Engineer: The target is the ribosomal protein S18 acetylase RimI from Halobacteria: MHVREADRDDAQAIAAVARRSWHAAYGEFLSEEAIDATVDEWYAPKTIRRHVDAAGTFLVAEAEADDAGGDPMHKRVDPESLLGFAHARYDSGVGNVVLRRIYVAPDAWGEGVGTALLGAVAHRFVDDHDRISAVVFAENGVGLSFYERHGFETVGEQTTAFGDGEHDERIVAADLAELASLGATESGRQA

The starting design is a 64-residue minibinder: GVEAIEVRVEPDPEEPGVNIVYVTIIRRDDDTGRLSVLEGRAKYRDPRALRDDTLMLINSLLWK

Here is the predicted structure of the unmutated complex.
């Protein structure tokens, strides 16, 4: 597995990971229609390219060529070759780094991809910033467990309208120095 | 893009010392011209948290 900066050519692969991850992670409490409508809007390739071009950090995790079993002479990006992505930036209004998005393809869950992405985000920001925060659906048990394992603590709660209902969310936060240390350890020990 | 943000703060009538910040965002789809309304609320106890809670709520409504 390899983590790198996204480029504009990754937009369709990122959108595909987002759609699969949203259905797998949120399908128990969001309708299929609400998920598809949201992904069509917020993860349209044009929208993703705009975020890749903007300030901050947009990372992808990809399978290495020999892991994918592909021809090393073929250089095109395969949408199904991405394992996950993460997007973070410093927000001067909030006063800390915000992890806006982190998603792993469902068939790559439990393989340390999310940990590697989180560690890489932390490495990008730790020299200049102290804290990182994220917002997670309160009903997303998988996401909450992931954040708790990496030292995030709930620091706030909110409710937002989404689809045809309201959904409780938690604001979670952690120290970047701790994440950069864990990410380095986790990266060094990945199987 | 974003056309309007309304922020409103009121005391929680059921919990003394708790306040509720409400955010409403009007957003126009750049491609279709359709308007959408994004809404959320957060409770807070410490007046010093109001700005951070409001900005996190706005962030959450605009980014998922």
């Amino acid at each position: 597995m390899h983590v790198r900066e996204a480029d504009r050519d990754d937009a369709q692969a990122i959108a595909a990971v987002a759609r699969r991850s949203w259905h797998a992670a949120y399908g128990e409490f969001l309708s299929e229609e609400a998920i598809d409508a949201t992904v069509d809007e917020w993860y349209a390739p044009k929208t993703i390219r705009r975020h890749v071009d903007a300030a901050g950090t947009f990372l992808v995790a990809e399978a290495e060529a020999d892991d994918a079993g592909g021809d090393p002479m073929h250089k095109r990006v395969d949408p199904e070759s991405l394992l996950g992505f993460a997007h973070a930036r410093y927000d001067s209004g909030v006063g800390n780094v915000v992890l806006r998005r982190i998603y792993v393809a469902p068939d790559a869950w439990g393989e340390g991809v999310g940990t590697a992405l989180l560690g890489a985000v932390a490495h990008r920001f730790v020299d200049d910033h102290d804290r990182i925060s994220a917002v997670v659906f309160a009903e997303n048990g998988v996401g909450l467990s992931f954040y708790e394992r990496h030292g995030f603590e709930t620091v706030g709660e909110q409710t937002t309208a989404f689809g045809d209902g309201e959904h409780d969310e938690r604001i979670v936060a952690a120290d970047l120095a701790e994440l950069a240390s864990l990410g380095a350890t986790e990266s060094g020990r990945q199987a | 893009g974003v056309e309007a943000i309304e922020v409103r703060v009121e005391p929680d009538p059921e919990e003394p010392g708790v306040n509720i910040v409400y955010v409403t965002i009007i957003r126009r789809d750049d491609d279709t011209g359709r308007l959408s309304v994004l809404e959320g609320r957060a409770k807070y106890r410490d007046p010093r948290a109001l700005r951070d809670d409001t900005l996190m709520l706005i962030n959450s409504l605009l980014w998922k």

Where do they meet?

Analyst: Every structure and outcome here is computed, not measured in an assay. The binder's third strand pairs with a target strand, its E39 and R41 making backbone hydrogen bonds to target A161 and T159. The binder's helix lies across target G93, V94, V135, Q158 and I171. Beyond the helix, binder W63 rests against target H51, H87, R100 and R101, and binder K64 sits among aromatic side chains.

Engineer: Binder A42, in the third strand, rests against target Q158. Is A42→N predicted to improve on the start?

Analyst: No, the two are roughly equal, so the start remains the working design. Asparagine keeps the Q158 contact and hydrogen bonds to the backbone of target E157. The pose shifts, with binder W63 reaching target D91 and V94 while the helix loses contacts with target G93. The gains and losses may cancel.

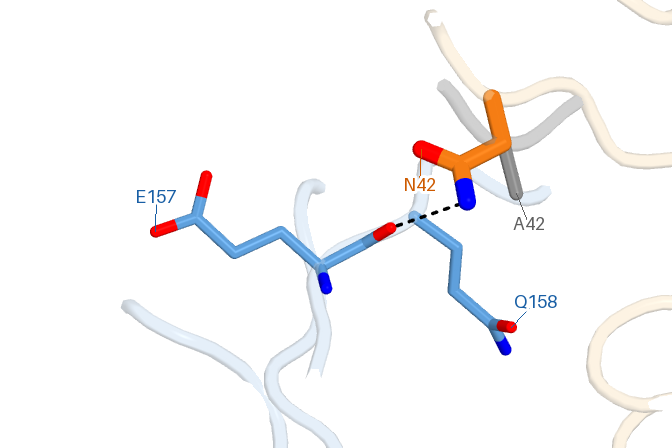
A42→N beside target E157 and Q158, with the old side chain gray, the new one orange and the target's residues blue. These views use one predicted model apiece and draw its polar contacts as dashes; the description keeps to bonds found in a majority of the models.

Engineer: L57, on the binder's helix, also leans on target Q158. Does L57→Y compromise recognition?

Analyst: Yes, predicted recognition suffers. The variant has no reliable pose, so it is only an inference that the larger, rigid ring fits poorly in leucine's space.

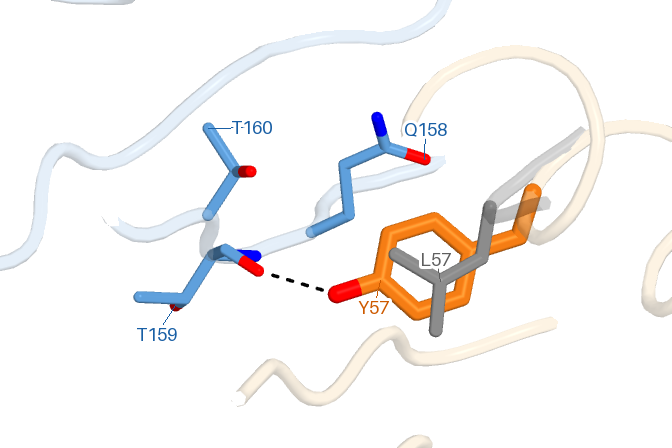
L57→Y with target Q158, T159 and T160.

Engineer: Binder R41 pairs with target T159, lies against it and forms a salt bridge with target E166. Suppose R41→L is introduced. What happens to binding?

Analyst: It is expected to weaken. The new contacts are uncertain, but leucine has no charge to offer E166, which is a plausible cost.

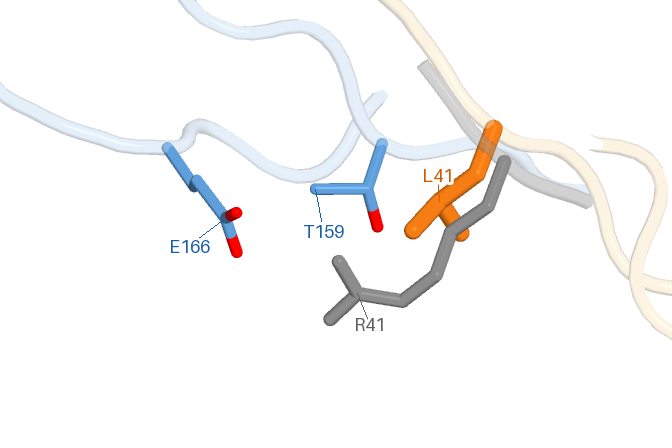
R41→L with target T159 and E166.

Engineer: S60, on the binder's helix, touches target V135 and hydrogen bonds to target Q158 and E169. Would S60→F be preferred over the working design?

Analyst: No, neither is predicted to bind better, and serine stays. The variant cannot be placed with confidence, so it is unclear why trading a hydroxyl for a bulky ring makes so little difference.

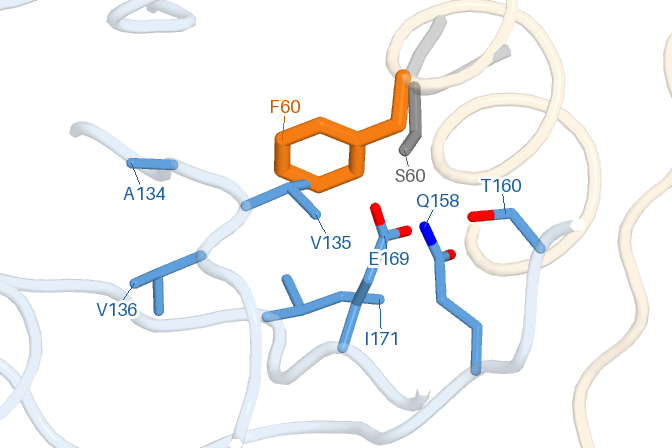
S60→F laid onto the earlier design's pose, near target V135, Q158, T160 and E169.

Engineer: R41→Q + L61→N changes the binder's partner for target E166 and a helix leucine that rests on target T160. Is binding weaker or stronger?

Analyst: Weaker, by the prediction, with no dependable pose. Glutamine gives up the charge and asparagine gives up nonpolar surface. Either could matter, and this step does not separate them.

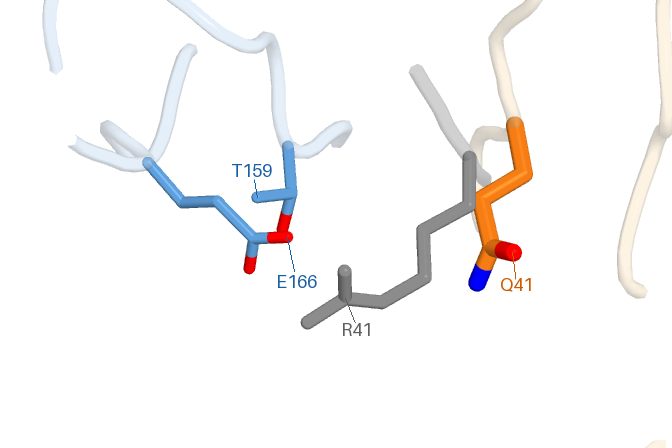
R41→Q with target T159 and E166.

Engineer: Binder R27, in the second strand, only grazes target E41 and W42, while binder R41 bridges to target E166. Is R27→F + R41→K predicted to be an improvement?

Analyst: No, it is a setback, and its contacts are unresolved. Lysine keeps the positive charge but may lack arginine's reach and hydrogen-bonding geometry. The swap at 27 could equally be responsible.

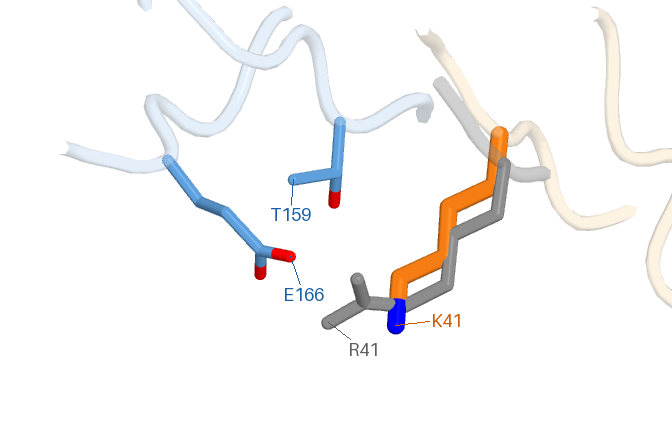
R41→K with target T159 and E166.

Engineer: N59, on the binder's helix, brushes target D91, V98 and R100. Does N59→M compromise recognition?

Analyst: No, predicted recognition improves, and this becomes the working design. Methionine settles against target V94 and V98, where a flexible nonpolar chain probably suits the valines. Elsewhere, binder K64 gains contact with target T160, binder R51 loses its hydrogen bond to target G93, and binder W63 leaves target H51 and H87.

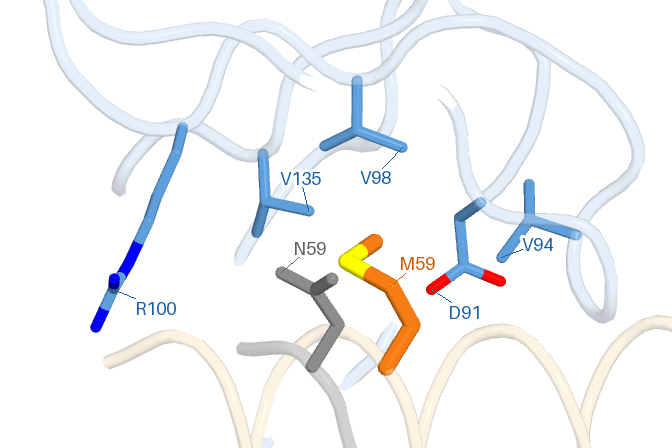
N59→M among target D91, V94, V98, R100 and V135.

Engineer: Binder A42 and L57 both touch target Q158. Suppose A42→H + L57→H goes in. What happens?

Analyst: Modelled binding weakens. Both histidines still touch Q158, and H57 adds a hydrogen bond to target T160, so the contacts alone don't explain the loss. Partly burying polar rings may cost more than that bond returns, but neither swap can be singled out.

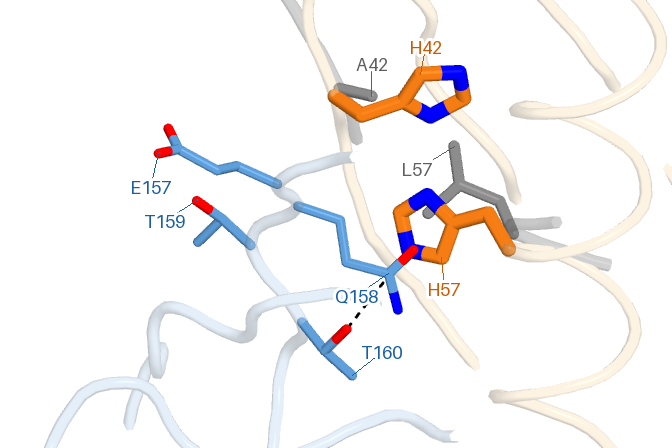
A42→H + L57→H along target E157, Q158, T159 and T160.

Engineer: P13 lies in a binder loop with no lasting target contact. Would P13→E bind more weakly or more strongly?

Analyst: Far more weakly, the prediction says, and no trustworthy pose emerges. Interface contacts offer no explanation. Proline restricts the backbone, so it may help the loop hold the binder's fold in shape.

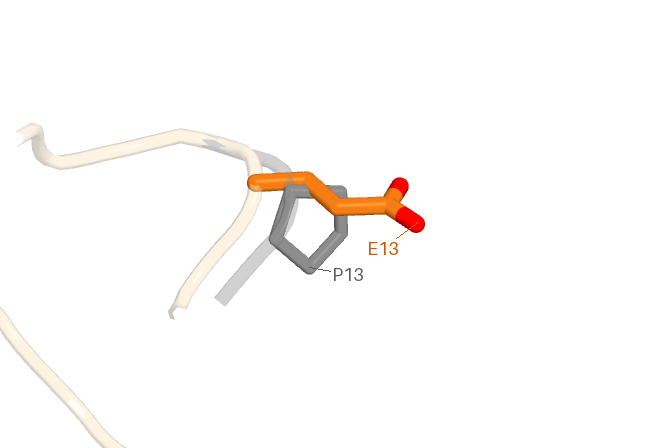
P13→E, with no target residue close enough to be drawn.

Engineer: Back at binder L57, against target Q158, would L57→S be preferred?

Analyst: No, the working design is predicted to bind far better. The variant's placement is uncertain, but serine probably leaves a gap. Together with the tyrosine and histidine variants, this suggests the position needs both leucine's size and its nonpolar character.

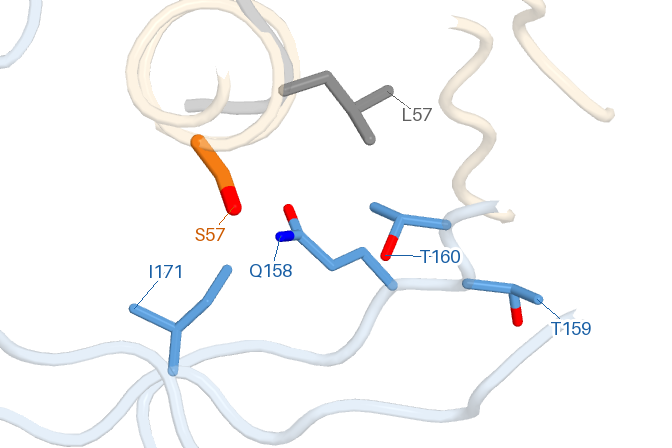
L57→S laid onto the earlier design's pose, near target Q158, T159, T160 and I171.

Engineer: In the working design, helix residue L55 only skims target G93 and V94. Is L55→S predicted to be an improvement?

Analyst: Yes, and it is carried forward alongside M59. Serine sits against both residues and hydrogen bonds to the backbone of G93. Glycine leaves its backbone accessible, so a small polar side chain likely matches this target loop better than leucine does.

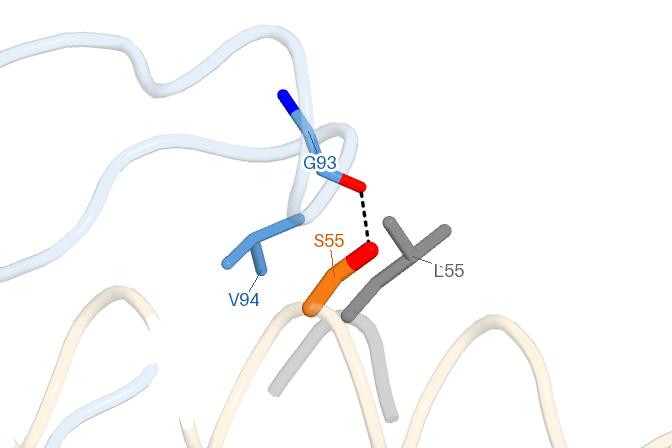
L55→S beside target G93 and V94.

Engineer: G40, in the binder's third strand, makes only glancing contact with target T159 and T160. Does G40→S compromise recognition?

Analyst: Yes, predicted recognition falls sharply. There is no reliable pose to inspect, but G40 lies between the two binder residues that pair with the target strand. Even a small side chain might crowd that pairing or the binder's own core.

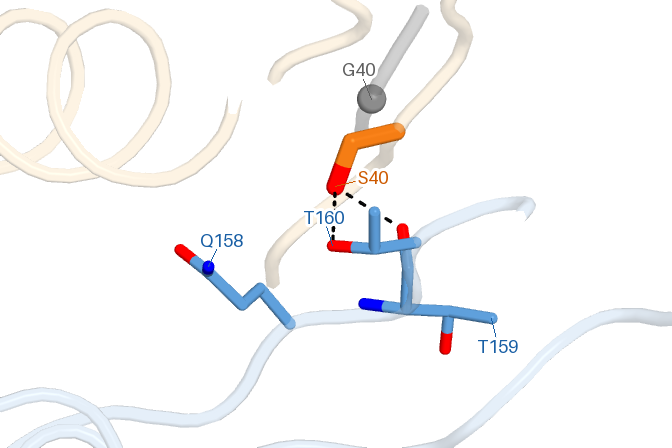
G40→S with target Q158, T159 and T160.

Engineer: D52, on the binder's helix, has no consistent contact with the target. Suppose D52→F is introduced. What happens to binding?

Analyst: It is expected to improve, and the swap joins the working design. The ring lies against target V94, V155 and I171, probably covering a hydrophobic patch that aspartate is ill suited to use. The gain comes despite binder M59 losing target V94 and binder K64 losing its backbone hydrogen bond to target R101.

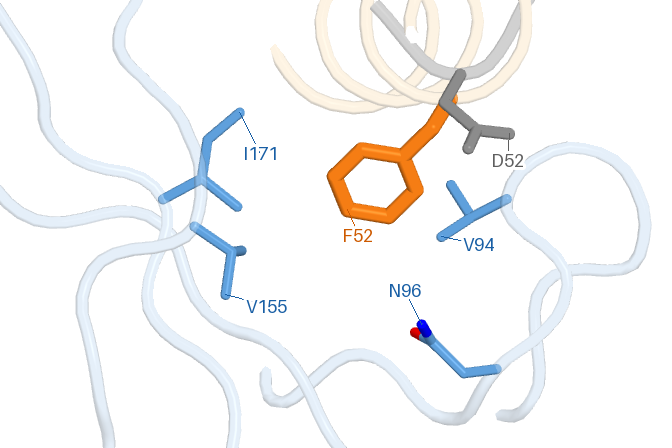
D52→F among target V94, N96, V155 and I171.

Engineer: Binder D29, in the second strand, is near target E41 in the starting design but has no stable contact now. Would D29→N be preferred?

Analyst: Yes, it is predicted to bind better, so it is kept. Asparagine only just reaches E41, which suggests the benefit comes from removing a negative charge near another one. Along the helix, binder M59 also gains contact with target R100, and binder S60 gains a hydrogen bond to target E169.

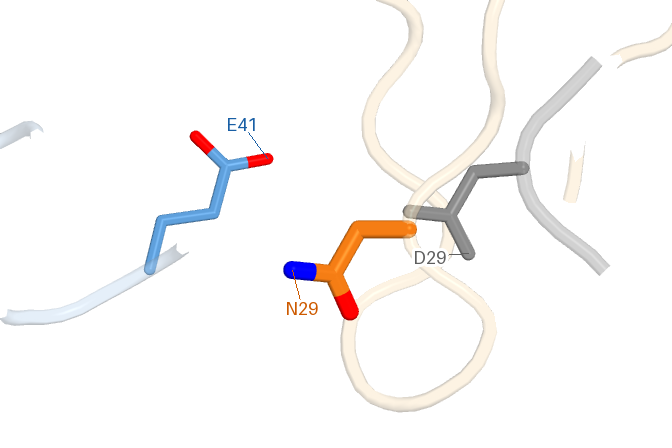
D29→N with target E41.

Engineer: On the binder's helix, D53 grazes target Q158, and M59 now rests on target V98, R100 and V135. Would D53→Y + M59→N bind more weakly or more strongly?

Analyst: More strongly, as modelled, and both swaps enter the working design. Tyrosine lies against target G156 and I171. The restored asparagine touches V98 and hydrogen bonds to target D91, while binder R51 and S55 lose hydrogen bonds to target G93. Since methionine beat asparagine as a single swap, the tyrosine's added packing is a tempting explanation. But the surroundings have changed, and this step isolates neither swap.

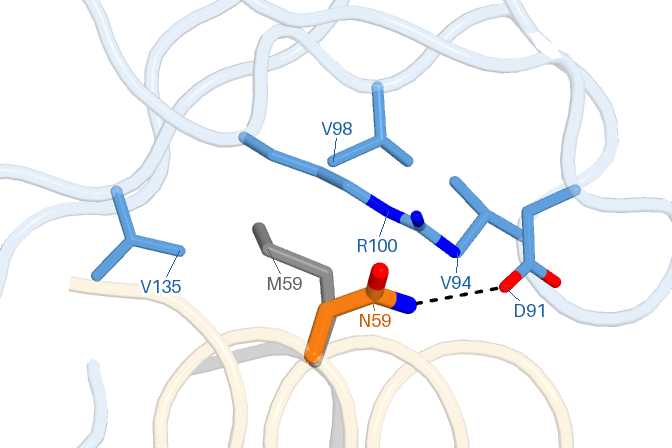
M59→N among target D91, V94, V98, R100 and V135.

Engineer: The binder's terminal K64 nestles among target W22, W42, F137 and F162, with a backbone hydrogen bond to target Y43 and a salt bridge to target E169. Is K64→V predicted to be an improvement?

Analyst: No, it ranks lower, so lysine stays. Valine keeps only W42 of those partners and makes a backbone hydrogen bond to target R50. Binder W63 picks up target W42 and Y43, and binder S60 trades target V135 and E169 for Q158. Valine presumably lacks both the length to span the aromatic pocket and the charge to pair with E169.

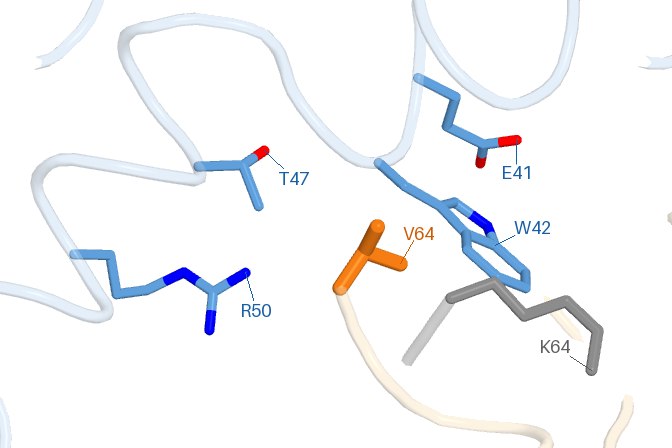
K64→V with the old binder laid onto the new pose, near target E41, W42, T47 and R50.

Engineer: Which design comes out best overall?

Analyst: The one carrying D29→N + D52→F + D53→Y + L55→S, with position 59 back at asparagine: GVEAIEVRVEPDPEEPGVNIVYVTIIRRNDDTGRLSVLEGRAKYRDPRALRFYTSMLINSLLWK

It is predicted to bind far better than the start, and its interface is modelled with confidence.

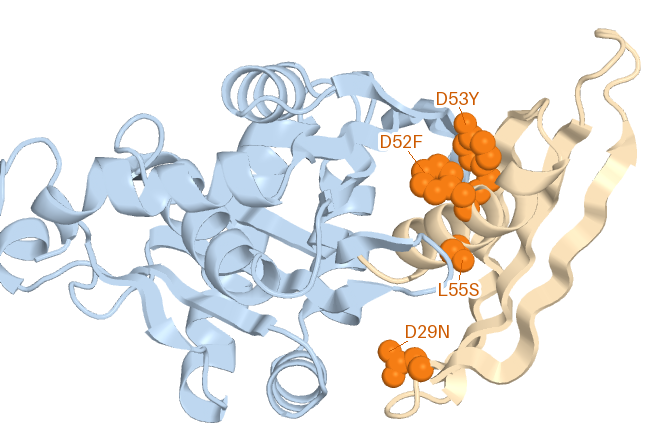
The whole final complex, with the target pale blue, the binder pale orange and the side chains that differ from the start as orange spheres.

Engineer: What does this target want from a binder?

Analyst: The predictions favor a binder strand paired with target T159 and A161, with glycine at 40 and arginine at 41 facing target E166. On the helix, they favor an aromatic ring at 52, and probably at 53, over the patch around target I171. They also favor a small hydrogen-bonding residue at 55 beside target G93, and leucine at 57 against target Q158. Position 59 can use methionine for packing or, alongside Y53, asparagine to reach target D91. Position 29 does better uncharged, and 64 suits a long, positive side chain among the target's aromatics.

The swaps to avoid, by these predictions, are those that remove the charge at 41, put a ring or a small polar residue at 57, shorten 64 to valine, or disturb G40 or P13, even though those two make little or no contact with the target.